This site posed a mixed chemical problem: a largely helical surface where nonpolar side chains, which favor burial, lay among arginines and glutamates, which need water or a polar partner. It belonged to a PIN domain-containing protein from Geminicoccus, possibly a single domain of the full protein, and the binder was a nanobody. All structures and binding outcomes here came from computational prediction rather than measurement.

Target sequence: MIGVDTNILVYAARRADDPRHFRAAAIIEILLTEQRLFLPLQTLAELHHVLRRKAGMAPQELAGRIGTYLELATVEPYRPDDLARAMEAVARHRLSLWDALIWAVCDRMGVPVLLSEDLQDGRTLGRVMFVDPFGDRMVRFLTI

Starting nanobody: EVQLVESGGGLVQAGGSLRLSCVASGITLEENLIAWYRQPPGNERDWVATIIGERTTYADSVKGRFTVSRDNAKNTLYLQMNSLEPEDTATYYCWDFNDDIWGQGTLVTVSS

Co-folded model of the target and the binder:
Amino acid sequence: MIGVDTNILVYAARRADDPRHFRAAAIIEILLTEQRLFLPLQTLAELHHVLRRKAGMAPQELAGRIGTYLELATVEPYRPDDLARAMEAVARHRLSLWDALIWAVCDRMGVPVLLSEDLQDGRTLGRVMFVDPFGDRMVRFLTI
Amino acid sequence: EVQLVESGGGLVQAGGSLRLSCVASGITLEENLIAWYRQPPGNERDWVATIIGERTTYADSVKGRFTVSRDNAKNTLYLQMNSLEPEDTATYYCWDFNDDIWGQGTLVTVSS
């Protein structure tokens, strides 16, 4: 199982606008096809907000994209204990609360890798390694 | 300098077969994630297939009809396309995920 943050999902949905689109889309397609994609439910709500408000995507198209993830990925909501652990992580590690929540859900669920452009590539927090999807080490995790 | 060169495109009748090649230089194909994409006329590029190491994955629209293989000695990737349909008409590209490099494309036209 490999977790992804919201930005990876945004890049995959935004064709032609962003040079990172094809790489993000390829990663997501591989993980979905192999049933290895893990999503904290928060990332799907954030995806809806970003694509609706900032990209102007039509509600029906958004519902289709989100529905595909709900059907094919492993999706987990955060719990009160995840929020508590996230706030503690914010105090110790210079994480945004939202990144810390995503991390906390991954850590509780035993997800060993979280893809994020904004977190330190190769760093481990708890049992979760952060990996830059646009960095050199990403390919190694697609072969596992 | 990394280069990918596709070849083998052409005109084929529906139900026919065609084999595309992607010859690489500047990289070792075996070490990289390489994908086939296609761009139908007037449309955006769509994913077709991916190979990394010994593992291959396919889009649902081509699964069972298309096969990716690699000849490591020739540093060449192949796309074997069987049971071709008019909807398979497109320019076919290979793409190196690691270096974000595209080939020039090779045109496949499937006639009714």

Numbering runs sequentially along each chain, without an antibody scheme. At the start, the nanobody's framework met the target's Arg15, Phe22 and Glu29, while its CDR loops reached the stretch from Arg23 to Glu34 and the C-terminal end.

The first design put leucine in place of Phe97, a CDR3 residue that lay against the target's Arg23, Ala26, Ile27 and Leu142 and made a backbone hydrogen bond with Arg23. This was predicted to diminish binding, and the starting design was kept. No reliable pose emerged; leucine may have been too small to span the ring's surface.

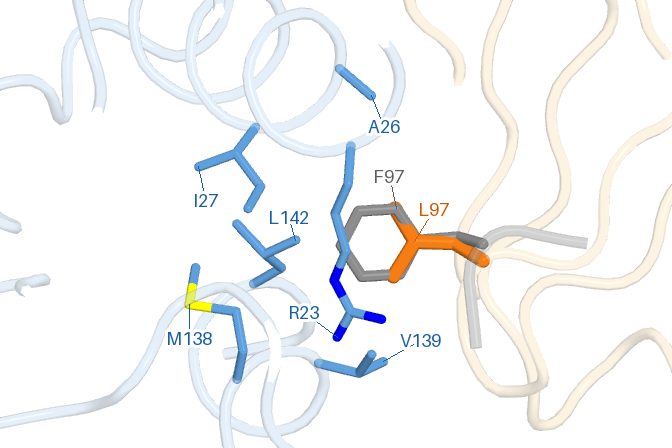
Leucine in place of Phe97 near the target's Arg23, Ala26, Ile27 and Leu142, with the old side chain gray, the new one orange and target residues blue. In every panel, a dashed line is a polar contact in that particular model; the description keeps to bonds found in a majority of the models.

Next came valine in place of Ile52, which rested in CDR2 against the target's Val139 and Thr143. The mutation was predicted to boost binding, giving a new best design so far. Valine retained only Thr143, and the binder's Phe97 lost the target's Leu142, so the contacts did not explain the gain.

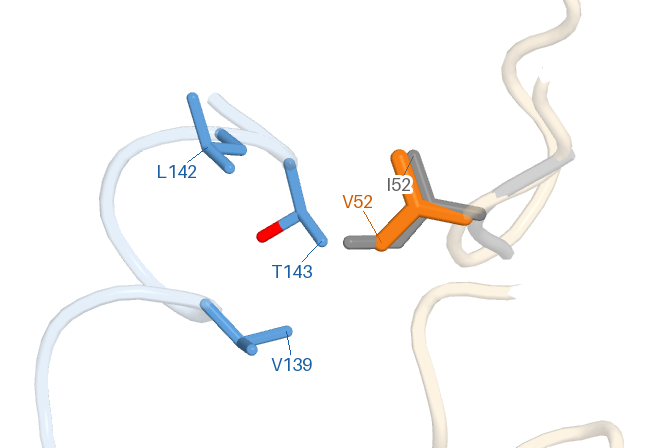
Valine in place of Ile52, with the target's Val139, Leu142 and Thr143.

In CDR1, glycine in place of Leu33 removed a side chain that covered the target's Val139 and Leu142. Predicted binding diminished sharply, and glycine was dropped. The complex could not be modelled with confidence, perhaps because nonpolar cover was lost and the loop loosened.

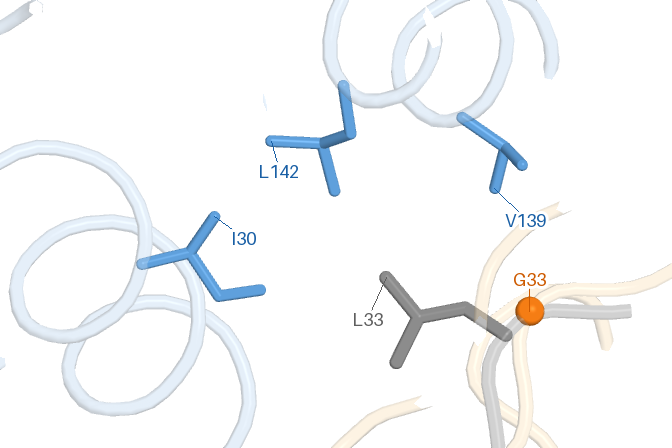
Glycine in place of Leu33, with the target's Ile30, Val139 and Leu142.

One design paired arginine in place of Val52 with serine in place of Asp100. The valine had contacted the target's Thr143, while the aspartate grazed Pro19 and Arg23. The pair was predicted to diminish binding and was set aside. Arginine lay against the target's Ile30, formed a salt bridge with Glu34 and hydrogen-bonded to the Leu142 backbone; serine only brushed Arg23. The new bonds may not have repaid the cost of crowding a charge into nonpolar surroundings.

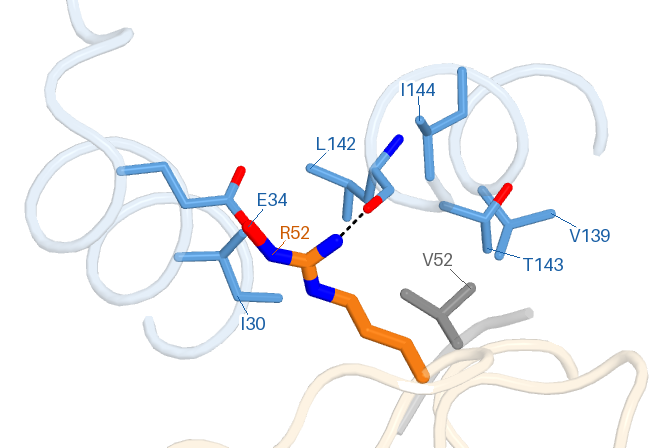
Arginine in place of Val52, with the target's Ile30, Glu34, Leu142 and Thr143.

Arginine in place of Val52, the neighbor of the target's Thr143, was also combined with aspartate in place of Asn32, which had no stable contact. This too was predicted to diminish binding and was not kept. Aspartate found no partner, arginine settled against the target's Ile144, and the binder's Leu33 lost the target's Leu142. As the shared mutation, arginine was the likelier cause in both designs, though it was never tested alone.

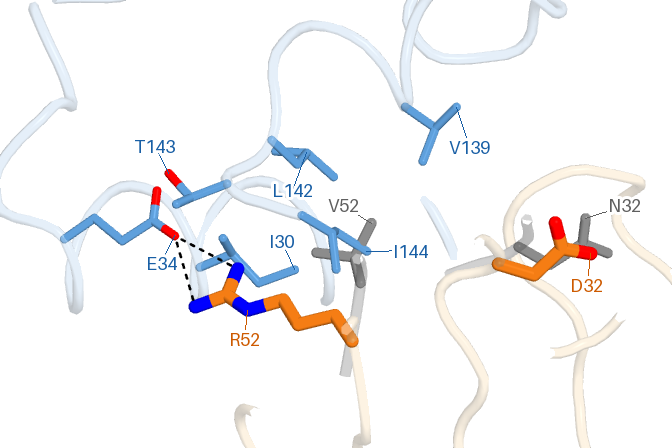
Arginine in place of Val52 and aspartate in place of Asn32, with the target's Ile30, Glu34, Thr143 and Ile144.

Another design had serine in place of Gly53, which skimmed the target's Thr143, and tyrosine in place of Phe97, whose ring by then lay on the target's Arg23, Ile27, Met138 and Val139. Predicted binding was essentially unchanged, and neither was adopted. Serine remained peripheral, while tyrosine kept much of the packing and hydrogen-bonded to the target's Pro133 backbone. Either ring appeared acceptable.

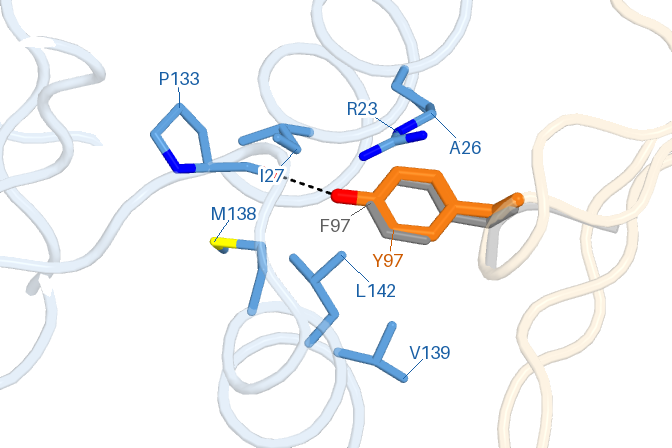
Tyrosine in place of Phe97, with the target's Arg23, Ile27, Pro133 and Val139.

Leucine in place of Phe97 was then tried alongside the retained Val52, removing the ring from the target's Arg23, Ile27, Met138 and Val139. It was predicted to diminish binding greatly and was discarded. Again there was no dependable pose, suggesting that this position needed aromatic breadth as well as hydrophobicity.

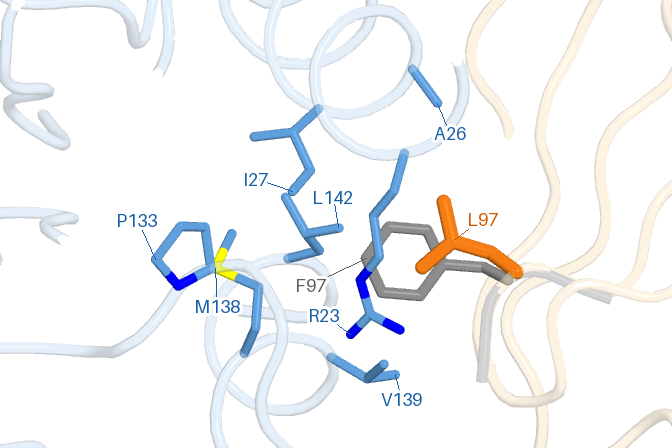
Leucine in place of Phe97, with the target's Arg23, Ile27, Met138 and Val139.

Glycine in place of Arg55 came together with tyrosine in place of Trp95. The CDR2 arginine had formed a salt bridge with the target's Glu34 and a hydrogen bond to the Ile144 backbone, despite the like charge of Arg36 nearby. The CDR3 tryptophan had covered the target's Phe22, Arg23 and Ala26. Binding was predicted to diminish steeply, so both original residues stayed. With no trustworthy pose, the loss could not be divided between the missing polar bonds and the smaller ring.

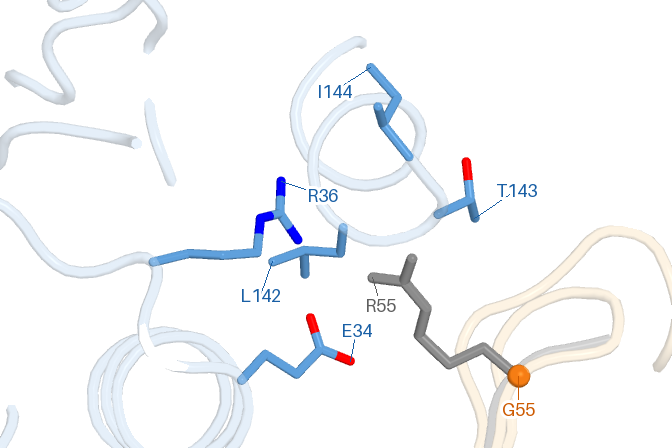
Glycine in place of Arg55, overlaid on the earlier design's pose, with the target's Glu34, Arg36 and Ile144.

The following design placed serine in place of Leu33, which contacted the target's Val139 and Leu142, and isoleucine in place of Thr50, which contacted Ile30. These mutations were predicted to diminish binding and were not carried forward. Isoleucine kept the target's Ile30, but serine scarcely reached Val139. Given the glycine result, the missing leucine was the more probable cause.

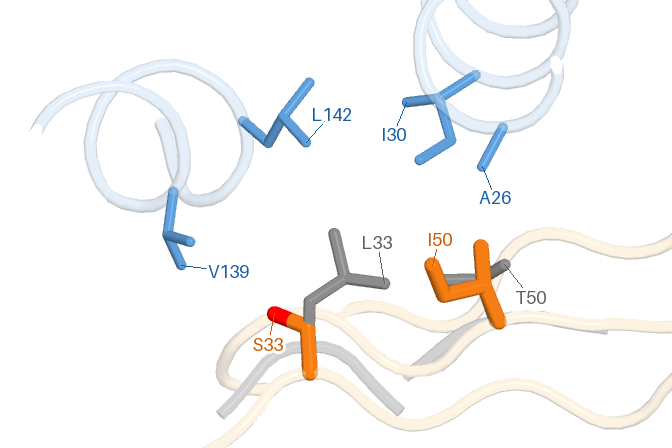
Serine in place of Leu33 and isoleucine in place of Thr50, with the target's Ile30, Val139 and Leu142.

Phenylalanine in place of Val52 brought a ring to the position beside the target's Thr143. The prediction was greatly diminished binding, and valine stayed. No convincing pose was found; the space probably could not accommodate that bulk.

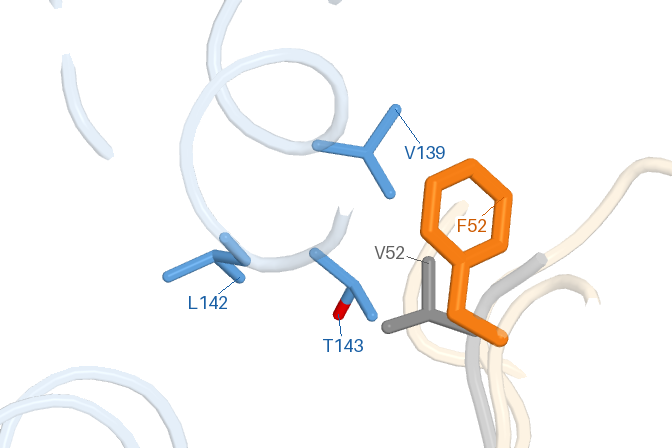
Phenylalanine in place of Val52, with the target's Val139, Leu142 and Thr143.

Farther along CDR2, leucine in place of Thr57 changed a residue that only brushed the target's Ile30 and Glu34. It was predicted to boost binding greatly and became part of the best design so far. Leucine lay across the target's Ile30 and Thr33, where its longer nonpolar side chain probably buried surface that threonine covered poorly. Nearby, the binder's Val52 gained the target's Leu142, and Arg55 gained a hydrogen bond to the target's Thr143 backbone.

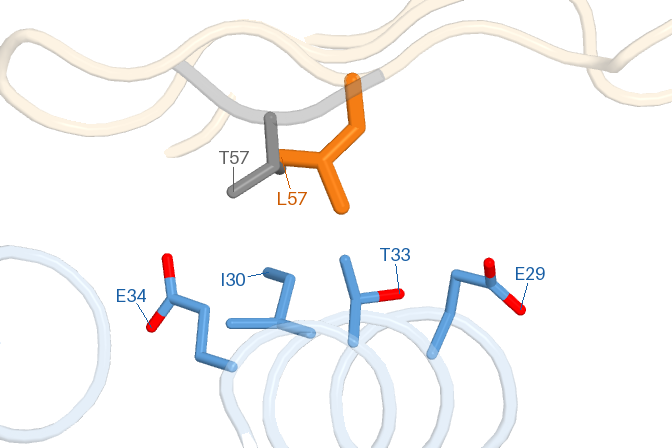
Leucine in place of Thr57, with the target's Glu29, Ile30, Thr33 and Glu34.

Leucine in place of Val52, then touching the target's Leu142 and Thr143, was combined with serine in place of Leu57, which covered Ile30 and Thr33. Predicted binding diminished heavily, and neither mutation survived. Leu52 met the target's Val139 and Leu142, whereas Ser57 made no lasting contact. Losing the packing at position 57 was a plausible cause, although the larger residue at 52 may have contributed.

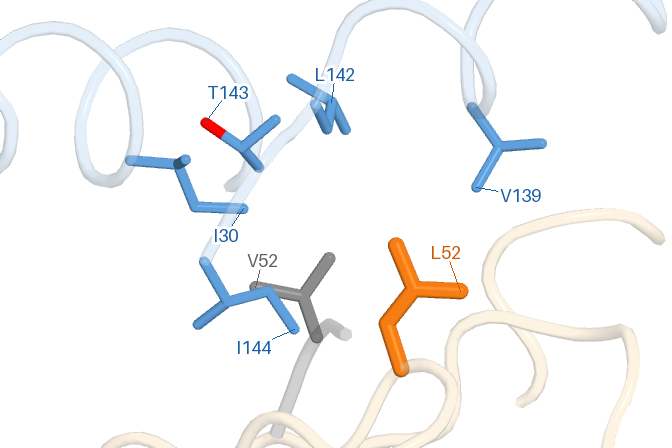
Leucine in place of Val52, with the target's Val139, Leu142 and Thr143.

Leucine in place of Arg55 altered a residue that now paired with the target's Glu34 and hydrogen-bonded to the backbone of Leu142, Thr143 and Ile144. This was predicted to diminish binding, so arginine remained. Leucine still leaned on the target's Glu34, but its hydrocarbon side chain could supply neither charge nor hydrogen bonds, which likely accounted for the loss.

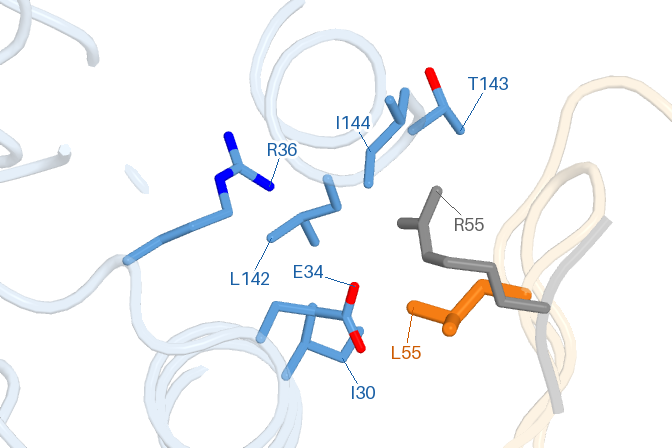
Leucine in place of Arg55, with the target's Glu34, Leu142, Thr143 and Ile144.

In CDR3, glutamine in place of Asn98 lengthened a residue in faint contact with the target's Arg23 and Val139. A boost in binding was predicted, and glutamine joined the best design so far. It only grazed the target's Val139, but the binder's Asp100 gained a salt bridge with the target's Arg23. The benefit may have been indirect, through the loop's shape.

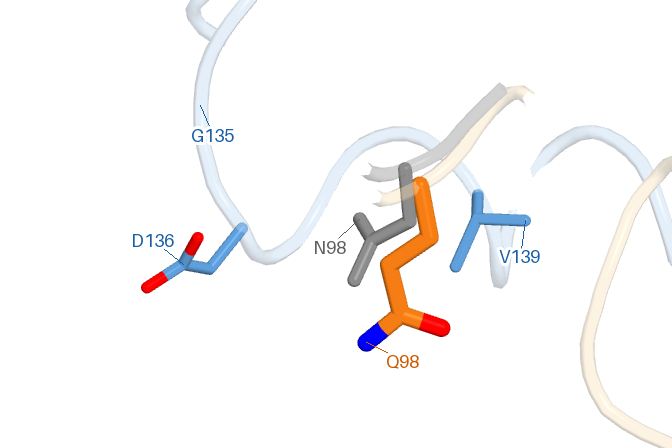
Glutamine in place of Asn98, with the target's Gly135, Asp136 and Val139.

Glutamine in place of Arg55 offered a neutral polar group where arginine had engaged the target's Glu34 and C-terminal backbone. It was predicted to diminish binding and was not retained. Glutamine hardly reached the target's Glu34 and made none of the backbone bonds, implying that arginine's length and charge mattered beyond simple polarity.

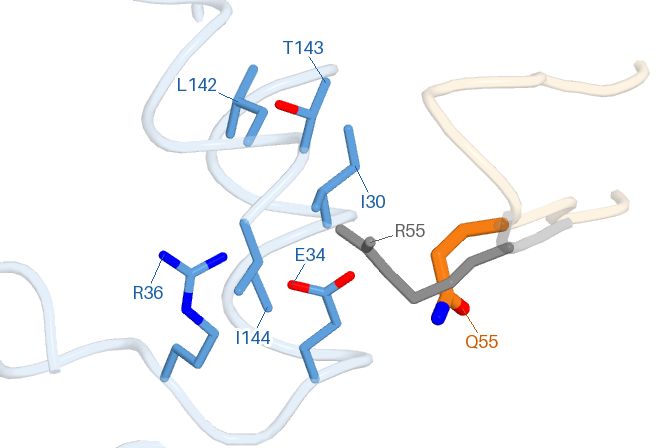
Glutamine in place of Arg55, with the target's Glu34, Leu142, Thr143 and Ile144.

Glutamine in place of Asp100 removed the charge from a residue that packed and formed a salt bridge with the target's Arg23. Predicted binding held about level, and aspartate was kept. Glutamine still rested on that arginine, so the salt bridge seemed dispensable and was unlikely to explain the gain from Gln98.

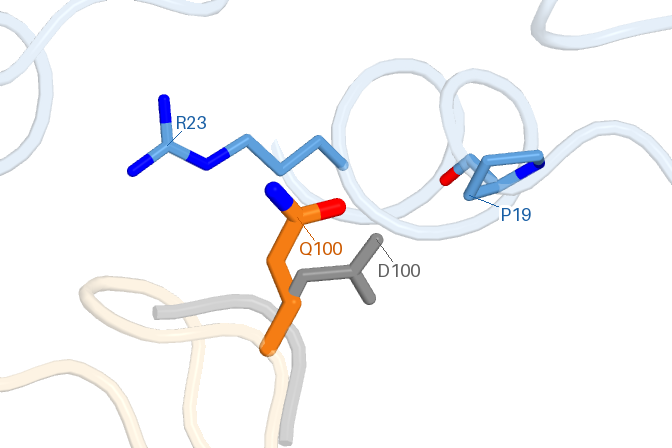
Glutamine in place of Asp100, with the target's Pro19 and Arg23.

Histidine in place of Asn32 was tried with tyrosine in place of Thr50. The asparagine had skimmed the target's Val139 and Thr143, and the threonine by then had no persistent contact. Together they were predicted to boost binding, and both were kept. Histidine made no stable contact, while tyrosine spread over the target's Ala26, Glu29 and Ile30, and the binder's Leu33 packed against the target's Val139 and Leu142. The ring plausibly filled a gap along the helix, though neither mutation was tested alone.

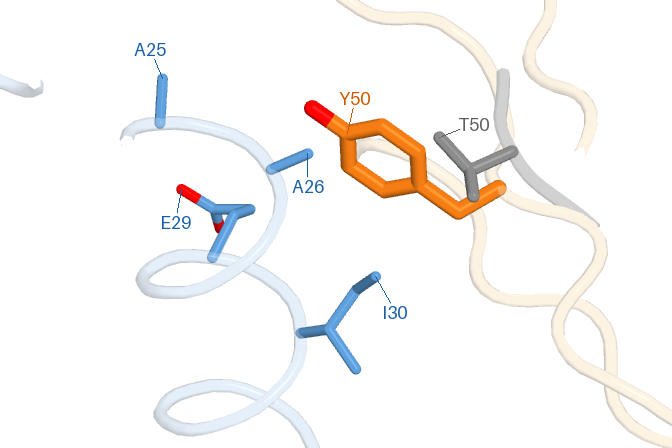
Tyrosine in place of Thr50, with the target's Ala26, Glu29 and Ile30.

That design was the best overall, carrying His32, Tyr50, Val52, Leu57 and Gln98. It had a confidently modelled interface and was predicted to bind far better than the start.

Final nanobody: EVQLVESGGGLVQAGGSLRLSCVASGITLEEHLIAWYRQPPGNERDWVAYIVGERTLYADSVKGRFTVSRDNAKNTLYLQMNSLEPEDTATYYCWDFQDDIWGQGTLVTVSS

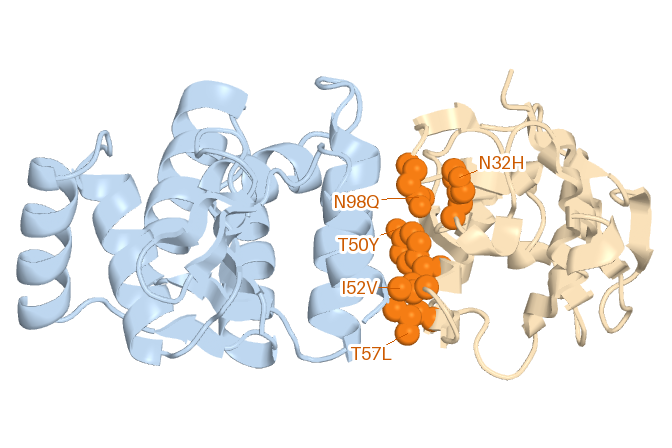
The whole final complex, with the target pale blue, the nanobody pale orange and side chains that differ from the start as orange spheres.

The predictions favored nonpolar cover on the target's Ala26, Ile27, Ile30, Thr33, Val139 and Leu142. On the binder, that meant an aromatic ring at 97, leucine at 33 and 57, a compact valine at 52 and probably tyrosine at 50. They also favored arginine at 55, reaching the target's Glu34 and C-terminal backbone, and glutamine at 98, while the charge at 100 appeared optional. The binder's Trp95 and its framework contacts with the target's Arg15, Phe22 and Glu29 persisted, although their individual worth was untested. The predictions argued against small or polar residues at 33 and 57, bulky or charged ones at 52, a neutral residue at 55, and giving up the ring at 97.